# A nanobody against a RidA family protein

The binder covers a surface of the target, a RidA family protein from Pseudomonadota, where helical residues lie beside two loops. Hydrophobic side chains share this patch with several aspartates.

Target: MIIRTNPDVGYLGADIFDAFAFRQSVKAGDTYYYAGVAPLKGTLDSLELVGKDDMTAQFNYILDVIDACLKADGLDRSKLATWTFYTTDIKAFMEVMPGILGPWVGEHRPSSTTVEVRAFVHPDQLLEITATAVAA

Starting nanobody: QVQLQESGGGLVQAGGSLRLSCAASGNIHYIPLMGWYRQAPGKEREFVAAIVSNGYRKYADSVKGRFTISRDNAKNTVYLQMNSLKPEDTAVYYCASGFGAYWGQGTQVTVSS

Residues are numbered sequentially along each chain, not by an antibody scheme. All structures and changes in binding described here are computed, not measured.

Initially, the binder's CDR1 touches target Phe20 and Leu44, CDR2 spans the helical residues and the Leu44 loop, and CDR3 reaches the Pro123 loop. Framework residues Tyr37 and Phe47 meet target Asp45. Each variant is made from, and compared with, the best design so far, called the incumbent.

## Phenylalanine 99 to asparagine, alanine 101 to leucine, tyrosine 102 to aspartate

In CDR3, Phe99 nestles among target Phe20, Leu47, Val121 and His122, while Ala101 and Tyr102 rest on target Pro123. The edits are predicted to diminish binding sharply. No reliable complex emerges, plausibly because small polar groups cannot replace two aromatic rings on a largely hydrophobic surface.

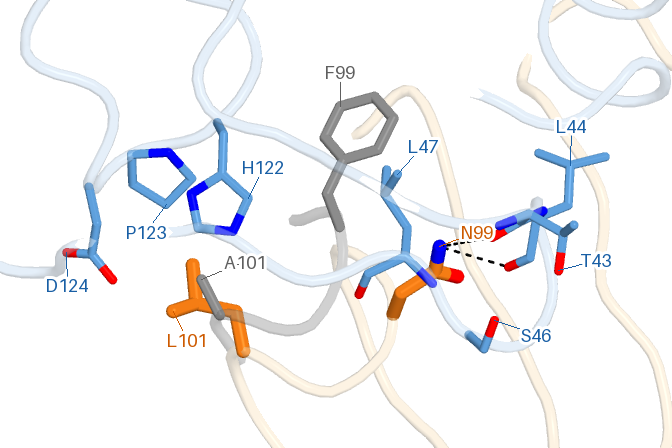
Phenylalanine 99 to asparagine and alanine 101 to leucine near target Leu47, His122 and Pro123, with old side chains gray, new ones orange and target residues blue. Only one of the repeated predictions is pictured each time, with dashes for its possible hydrogen bonds; the text goes by what most predictions agree on, which may be fewer bonds.

## Proline 32 to glutamate, lysine 58 to proline, phenylalanine 99 to leucine

Binder Pro32 and Phe99 both touch target Phe20, and Lys58 in CDR2 forms salt bridges with target Asp15 and Asp45. This combination is predicted to be very harmful. Its placement is uncertain, but removing a positive charge and adding a negative one probably suits this acidic site poorly.

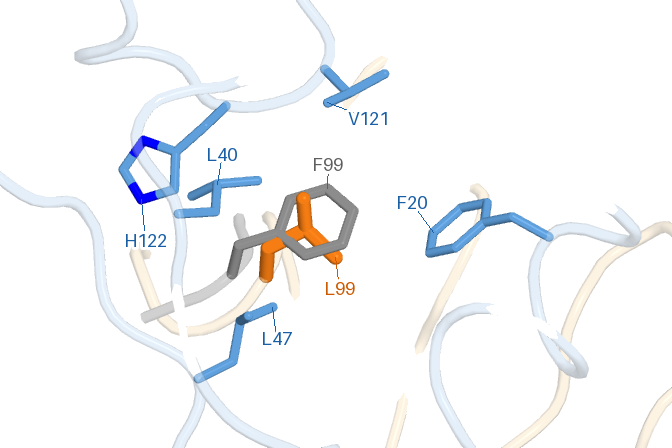
Phenylalanine 99 to leucine beside target Phe20, Leu47 and His122.

## Tyrosine 56 to glutamate, lysine 58 to serine, glycine 98 to threonine

Binder Tyr56 lies against target Asp18, Ala19 and Leu44, near the Lys58 salt bridges, while Gly98 grazes target His122 and Pro123. Predicted binding diminishes greatly, and no dependable pose results. Glutamate may be repelled by the target aspartates just as the lysine's compensating charge disappears.

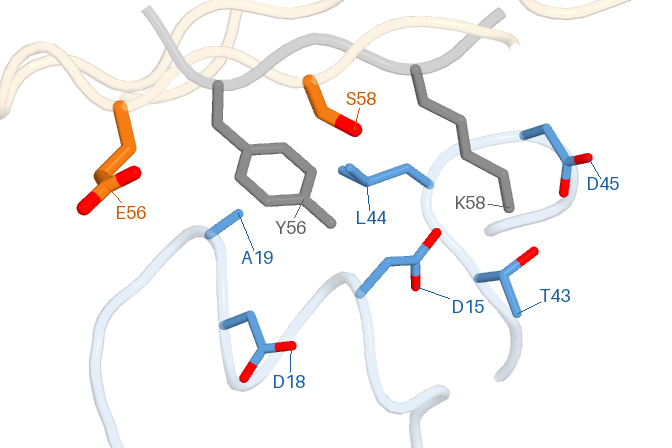
Tyrosine 56 to glutamate and lysine 58 to serine near target Asp15, Asp18 and Asp45.

## Asparagine 54 to tyrosine, lysine 58 to histidine, glycine 98 to serine

Binder Asn54 hydrogen-bonds to the backbone of target Ala19, Lys58 pairs with the aspartates, and Gly98 makes only glancing contact. The variant is predicted to be severely harmful. Its contacts are unresolved, although histidine, shorter and mostly uncharged, seems a poor substitute for lysine.

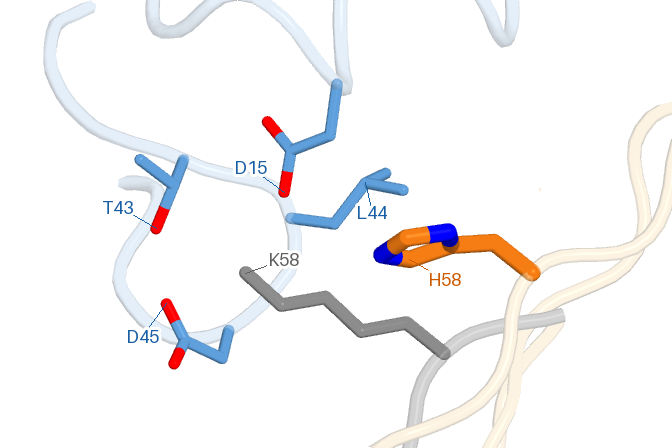
Lysine 58 to histidine near target Asp15 and Asp45.

## Glycine 98 to histidine, phenylalanine 99 to leucine, alanine 101 to glutamate

These CDR3 positions face the target's Pro123 loop, with Phe99 also reaching target Phe20 and Leu47. The edits are predicted to diminish binding. Leu99 keeps target Leu47 and His122 but loses Phe20 and Val121. Glu101 leaves target Pro123 and merely brushes target Lys52, while His98 skims target His122. Reduced hydrophobic packing is the likely cost.

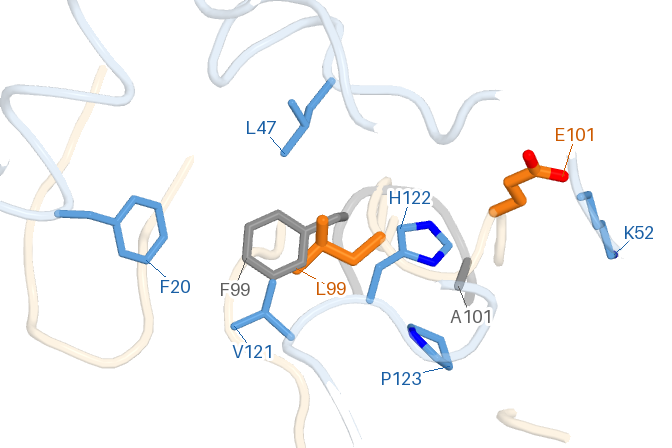
Phenylalanine 99 to leucine and alanine 101 to glutamate with target Phe20, Leu47, Lys52 and Pro123.

## Valine 52, asparagine 54 and lysine 58, each to serine

In CDR2, these residues respectively engage target Phe20, the Ala19 backbone, and Asp15 and Asp45. A steep drop in binding is predicted, with no trustworthy arrangement of the chains. Serine is probably too small to reproduce these interactions and lacks the necessary charge.

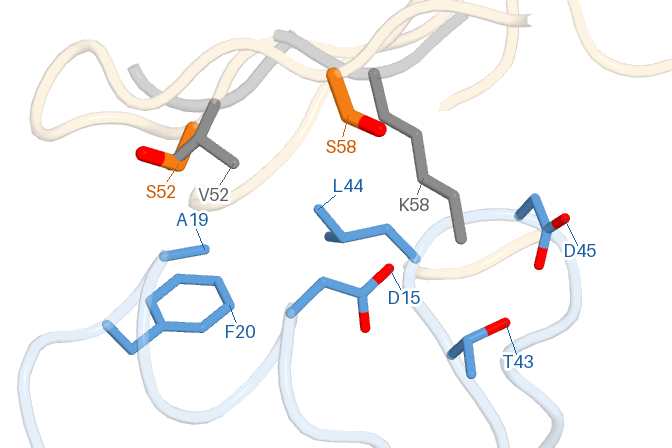
Lysine 58 to serine and valine 52 to serine near target Asp15, Phe20 and Asp45.

## Tyrosine 56 to arginine, glycine 98 to methionine, alanine 101 to glutamine

Binder Tyr56 covers target Asp18, Ala19 and Leu44, while Gly98 and Ala101 sit by target Pro123. The edits are predicted to be strongly harmful, leaving the pose undefined. Added positive charge apparently cannot offset the lost ring or possible crowding in CDR3.

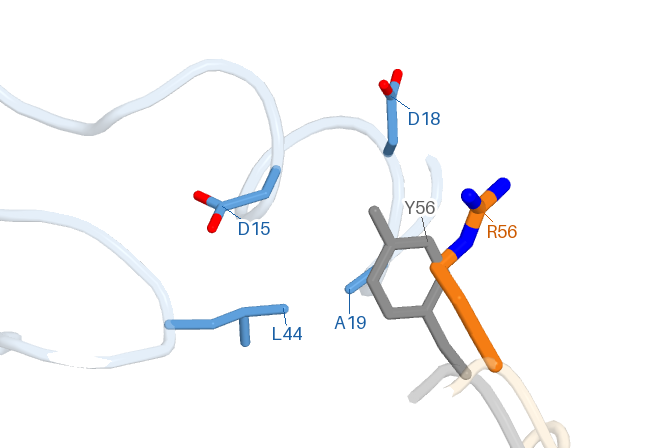
Tyrosine 56 to arginine beside target Asp18, Ala19 and Leu44.

## Leucine 33 to methionine, tyrosine 56 to phenylalanine, tyrosine 102 to phenylalanine

Binder Leu33 and Tyr56 share target Leu44, and Tyr102 leans on target Pro123. These edits are predicted to be harmless but bring no gain, so the starting design remains the incumbent. Met33 and Phe102 preserve their contacts, and Phe56 keeps target Ala19 and Leu44 while losing Asp18. Both hydroxyl groups therefore appear dispensable.

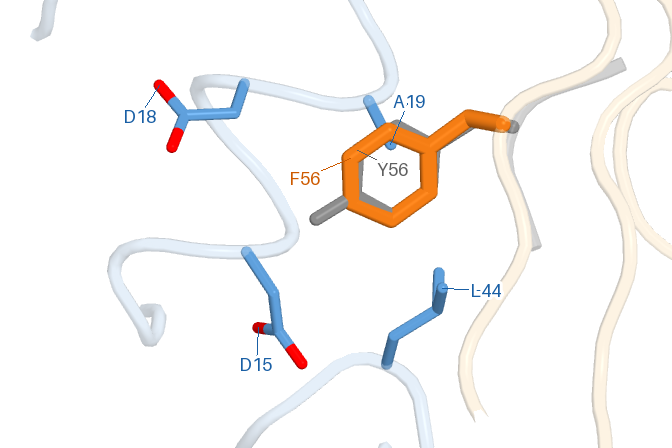
Tyrosine 56 to phenylalanine beside target Asp18, Ala19 and Leu44.

## Lysine 58 to arginine, glycine 98 to serine, tyrosine 102 to valine

Binder Lys58 bridges target Asp15 and Asp45, while Gly98 lightly touches the target Pro123 on which Tyr102 rests. The variant is predicted to diminish binding greatly. Arg58 retains both salt bridges and Ser98 now presses on Pro123, but Val102 loses hold of the target. The missing ring may be responsible, though the other edits cannot be excluded.

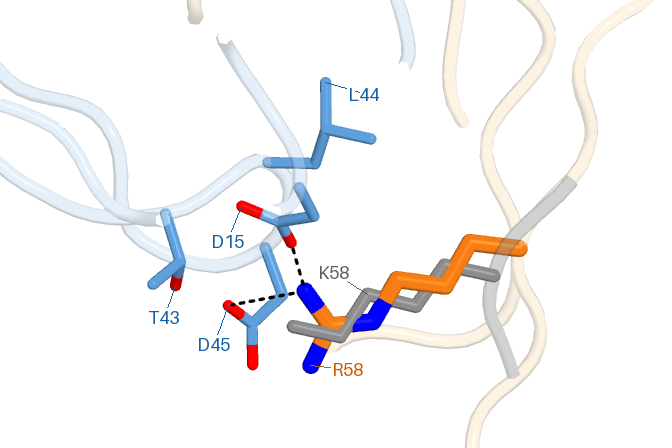
Lysine 58 to arginine with target Asp15, Leu44 and Asp45.

## Valine 52 to phenylalanine, tyrosine 56 to phenylalanine, tyrosine 102 to valine

Binder Val52 and Tyr56 contact the target's helical residues, and Tyr102 contacts its Pro123. The combination is predicted to be very harmful and yields no credible complex. Since Phe56 is tolerated in an earlier variant, suspicion falls on added bulk at 52 or the lost ring at 102.

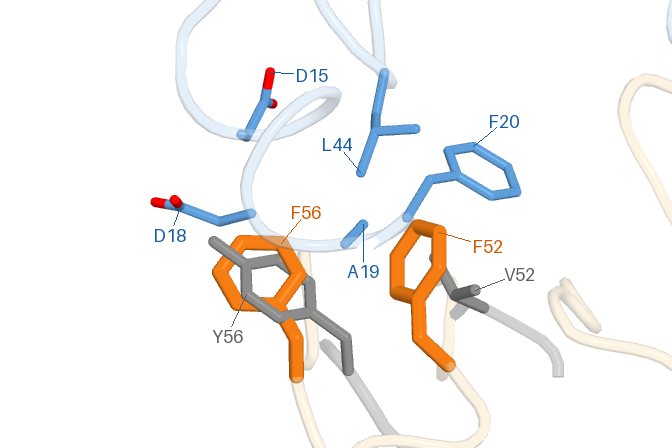
Tyrosine 56 to phenylalanine and valine 52 to phenylalanine near target Ala19, Phe20 and Leu44.

## Tyrosine 56 to leucine, lysine 58 to histidine, tyrosine 102 to tryptophan

Binder Tyr56 and Lys58 both touch target Leu44 and nearby aspartates, while Tyr102 meets target Pro123. Predicted binding falls heavily, and the nanobody cannot be placed reliably. Lost salt bridges are a plausible cause, so tryptophan's own effect remains unknown.

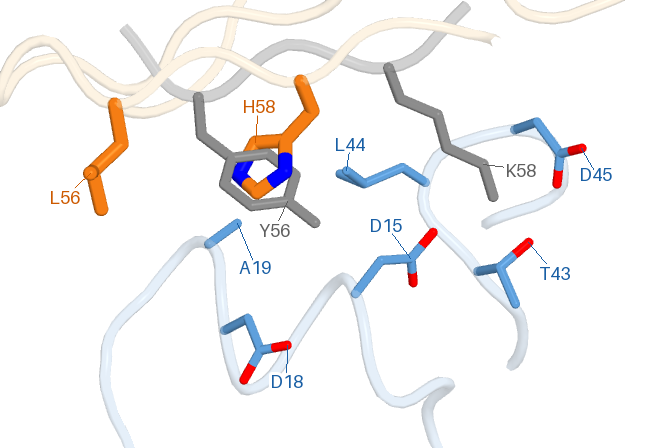
Lysine 58 to histidine and tyrosine 56 to leucine near target Asp15, Leu44 and Asp45.

## Tyrosine 56 to leucine, phenylalanine 99 to valine, tyrosine 102 to aspartate

Together, these binder rings cover much of the site, including target Ala19, Phe20, Leu47 and Pro123. Replacing them is predicted to be severely harmful. No clear binding mode remains, probably because the smaller side chains surrender too much packing surface.

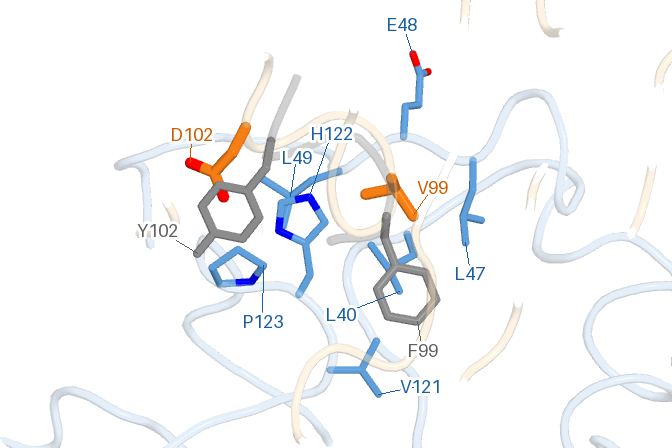
Phenylalanine 99 to valine and tyrosine 102 to aspartate near target Leu47, His122 and Pro123.

## Valine 52 to proline, asparagine 54 to arginine, tyrosine 102 to glycine

The original residues meet target Phe20, Ala19 and Pro123, respectively. The edits are predicted to diminish binding sharply, and the new contacts are uncertain. Proline may distort CDR2, arginine may forfeit the hydrogen bond, and glycine offers no side chain for packing.

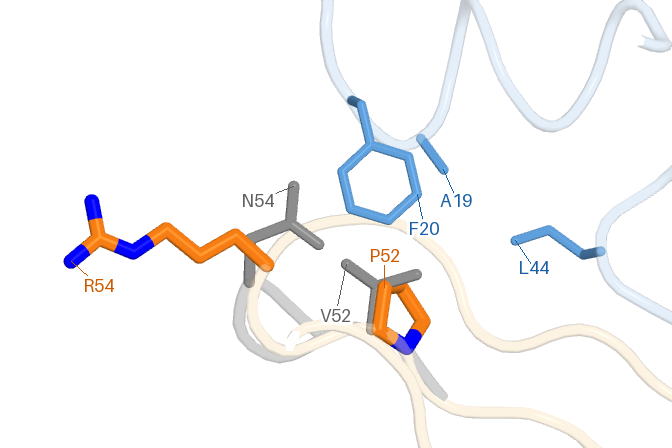
Valine 52 to proline and asparagine 54 to arginine, laid onto the incumbent's pose, near target Ala19, Phe20 and Leu44.

## Proline 32 to tyrosine, arginine 57 to threonine, alanine 101 to valine

Binder Pro32 touches target Phe20 and Ala101 touches target Pro123, whereas Arg57 in CDR2 has no lasting contact. This variant is predicted to boost binding and becomes the incumbent, carrying all three edits forward.

Neither Tyr32 nor Thr57 consistently engages the target. Val101 keeps the contact with target Pro123, and the binder's unedited Tyr30 now joins it there. Fuller hydrophobic coverage of that proline could explain the gain, but no single edit can be credited.

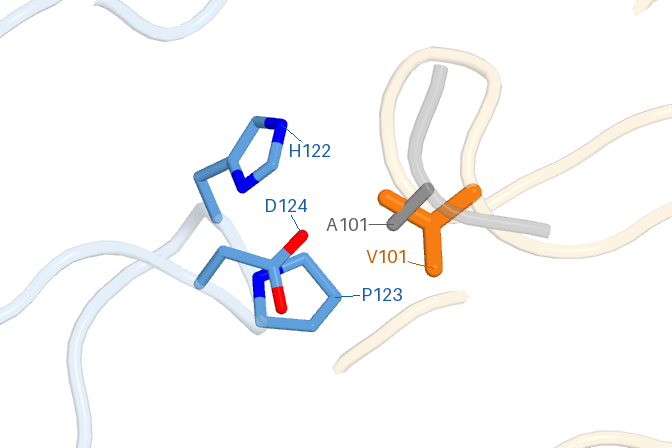
Alanine 101 to valine beside target His122, Pro123 and Asp124.

## Isoleucine 28 to threonine, tyrosine 32 to valine, serine 53 to threonine

Ile28 and Tyr32 in CDR1 and Ser53 in CDR2 all lack persistent target contacts. The edits are predicted to be harmless, with binding about unchanged, and the incumbent stays. Val32 just brushes target Phe20 and neither threonine finds a partner, which suggests a largely unaltered interface.

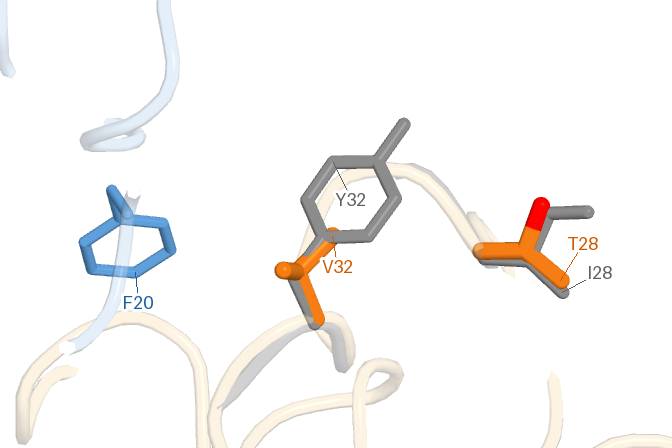
Tyrosine 32 to valine and isoleucine 28 to threonine, with target Phe20.

## Histidine 29 to isoleucine, isoleucine 31 to threonine, tyrosine 32 to valine

None of these CDR1 residues maintains contact with the target in the incumbent. The edits are predicted to be helpful, and this variant takes its place. Val32 settles against target Phe20, Ile29 grazes target Ala119, and Thr31 makes no stable contact. Because Val32 also appears in the preceding neutral variant, its benefit, if any, seems to depend on neighbors that may help position the loop.

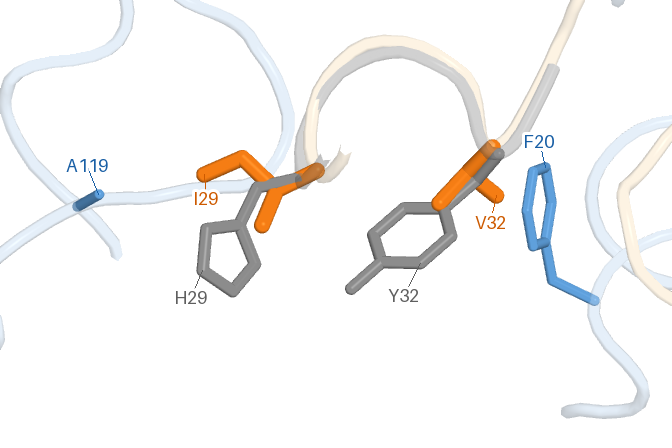
Histidine 29 to isoleucine and tyrosine 32 to valine with target Phe20 and Ala119.

## What the target asks of a binder

The best design overall carries histidine 29 to isoleucine, isoleucine 31 to threonine, proline 32 to valine, arginine 57 to threonine and alanine 101 to valine. Its interface is confidently modelled, and it is predicted to bind better than the starting nanobody.

Final nanobody: QVQLQESGGGLVQAGGSLRLSCAASGNIIYTVLMGWYRQAPGKEREFVAAIVSNGYTKYADSVKGRFTISRDNAKNTVYLQMNSLKPEDTAVYYCASGFGVYWGQGTQVTVSS

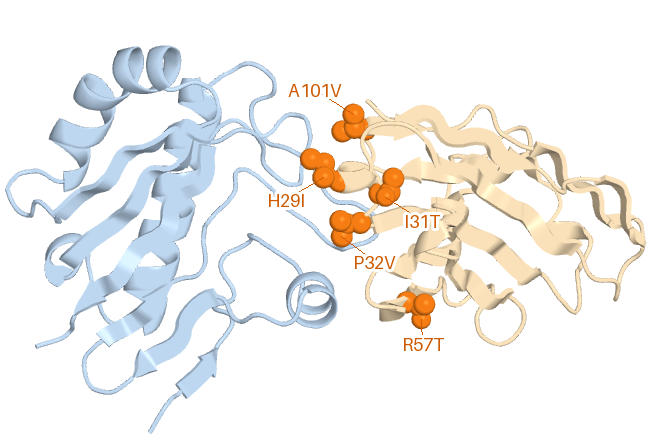
The final complex, with the target pale blue, the binder pale orange and side chains that differ from the start as orange spheres.

The predictions favor preserving an aromatic core in the binder: Phe99 among target Phe20, Leu47, Val121 and His122, and tyrosine or phenylalanine at both 56, against target Ala19 and Leu44, and 102, against target Pro123. They also favor Lys58 pairing with target Asp15 and Asp45, a compact Val52 on target Phe20, and leucine or methionine at 33 on target Leu44. The best design retains the hydrogen bonds from Asn54 and Tyr37 to the target backbone, along with Phe47 against target Asp45.

The predicted gains arise around this core, in designs where binder Tyr30 and Val101 cover target Pro123, with Val32 meeting target Phe20 in the best of them. The predictions disfavor combinations that remove the core rings, replace Lys58 or introduce acidic side chains at the interface. Every variant that enlarges binder Gly98 also fares worse. Since the edits always come in groups, these preferences are firmer as a pattern than at any one position.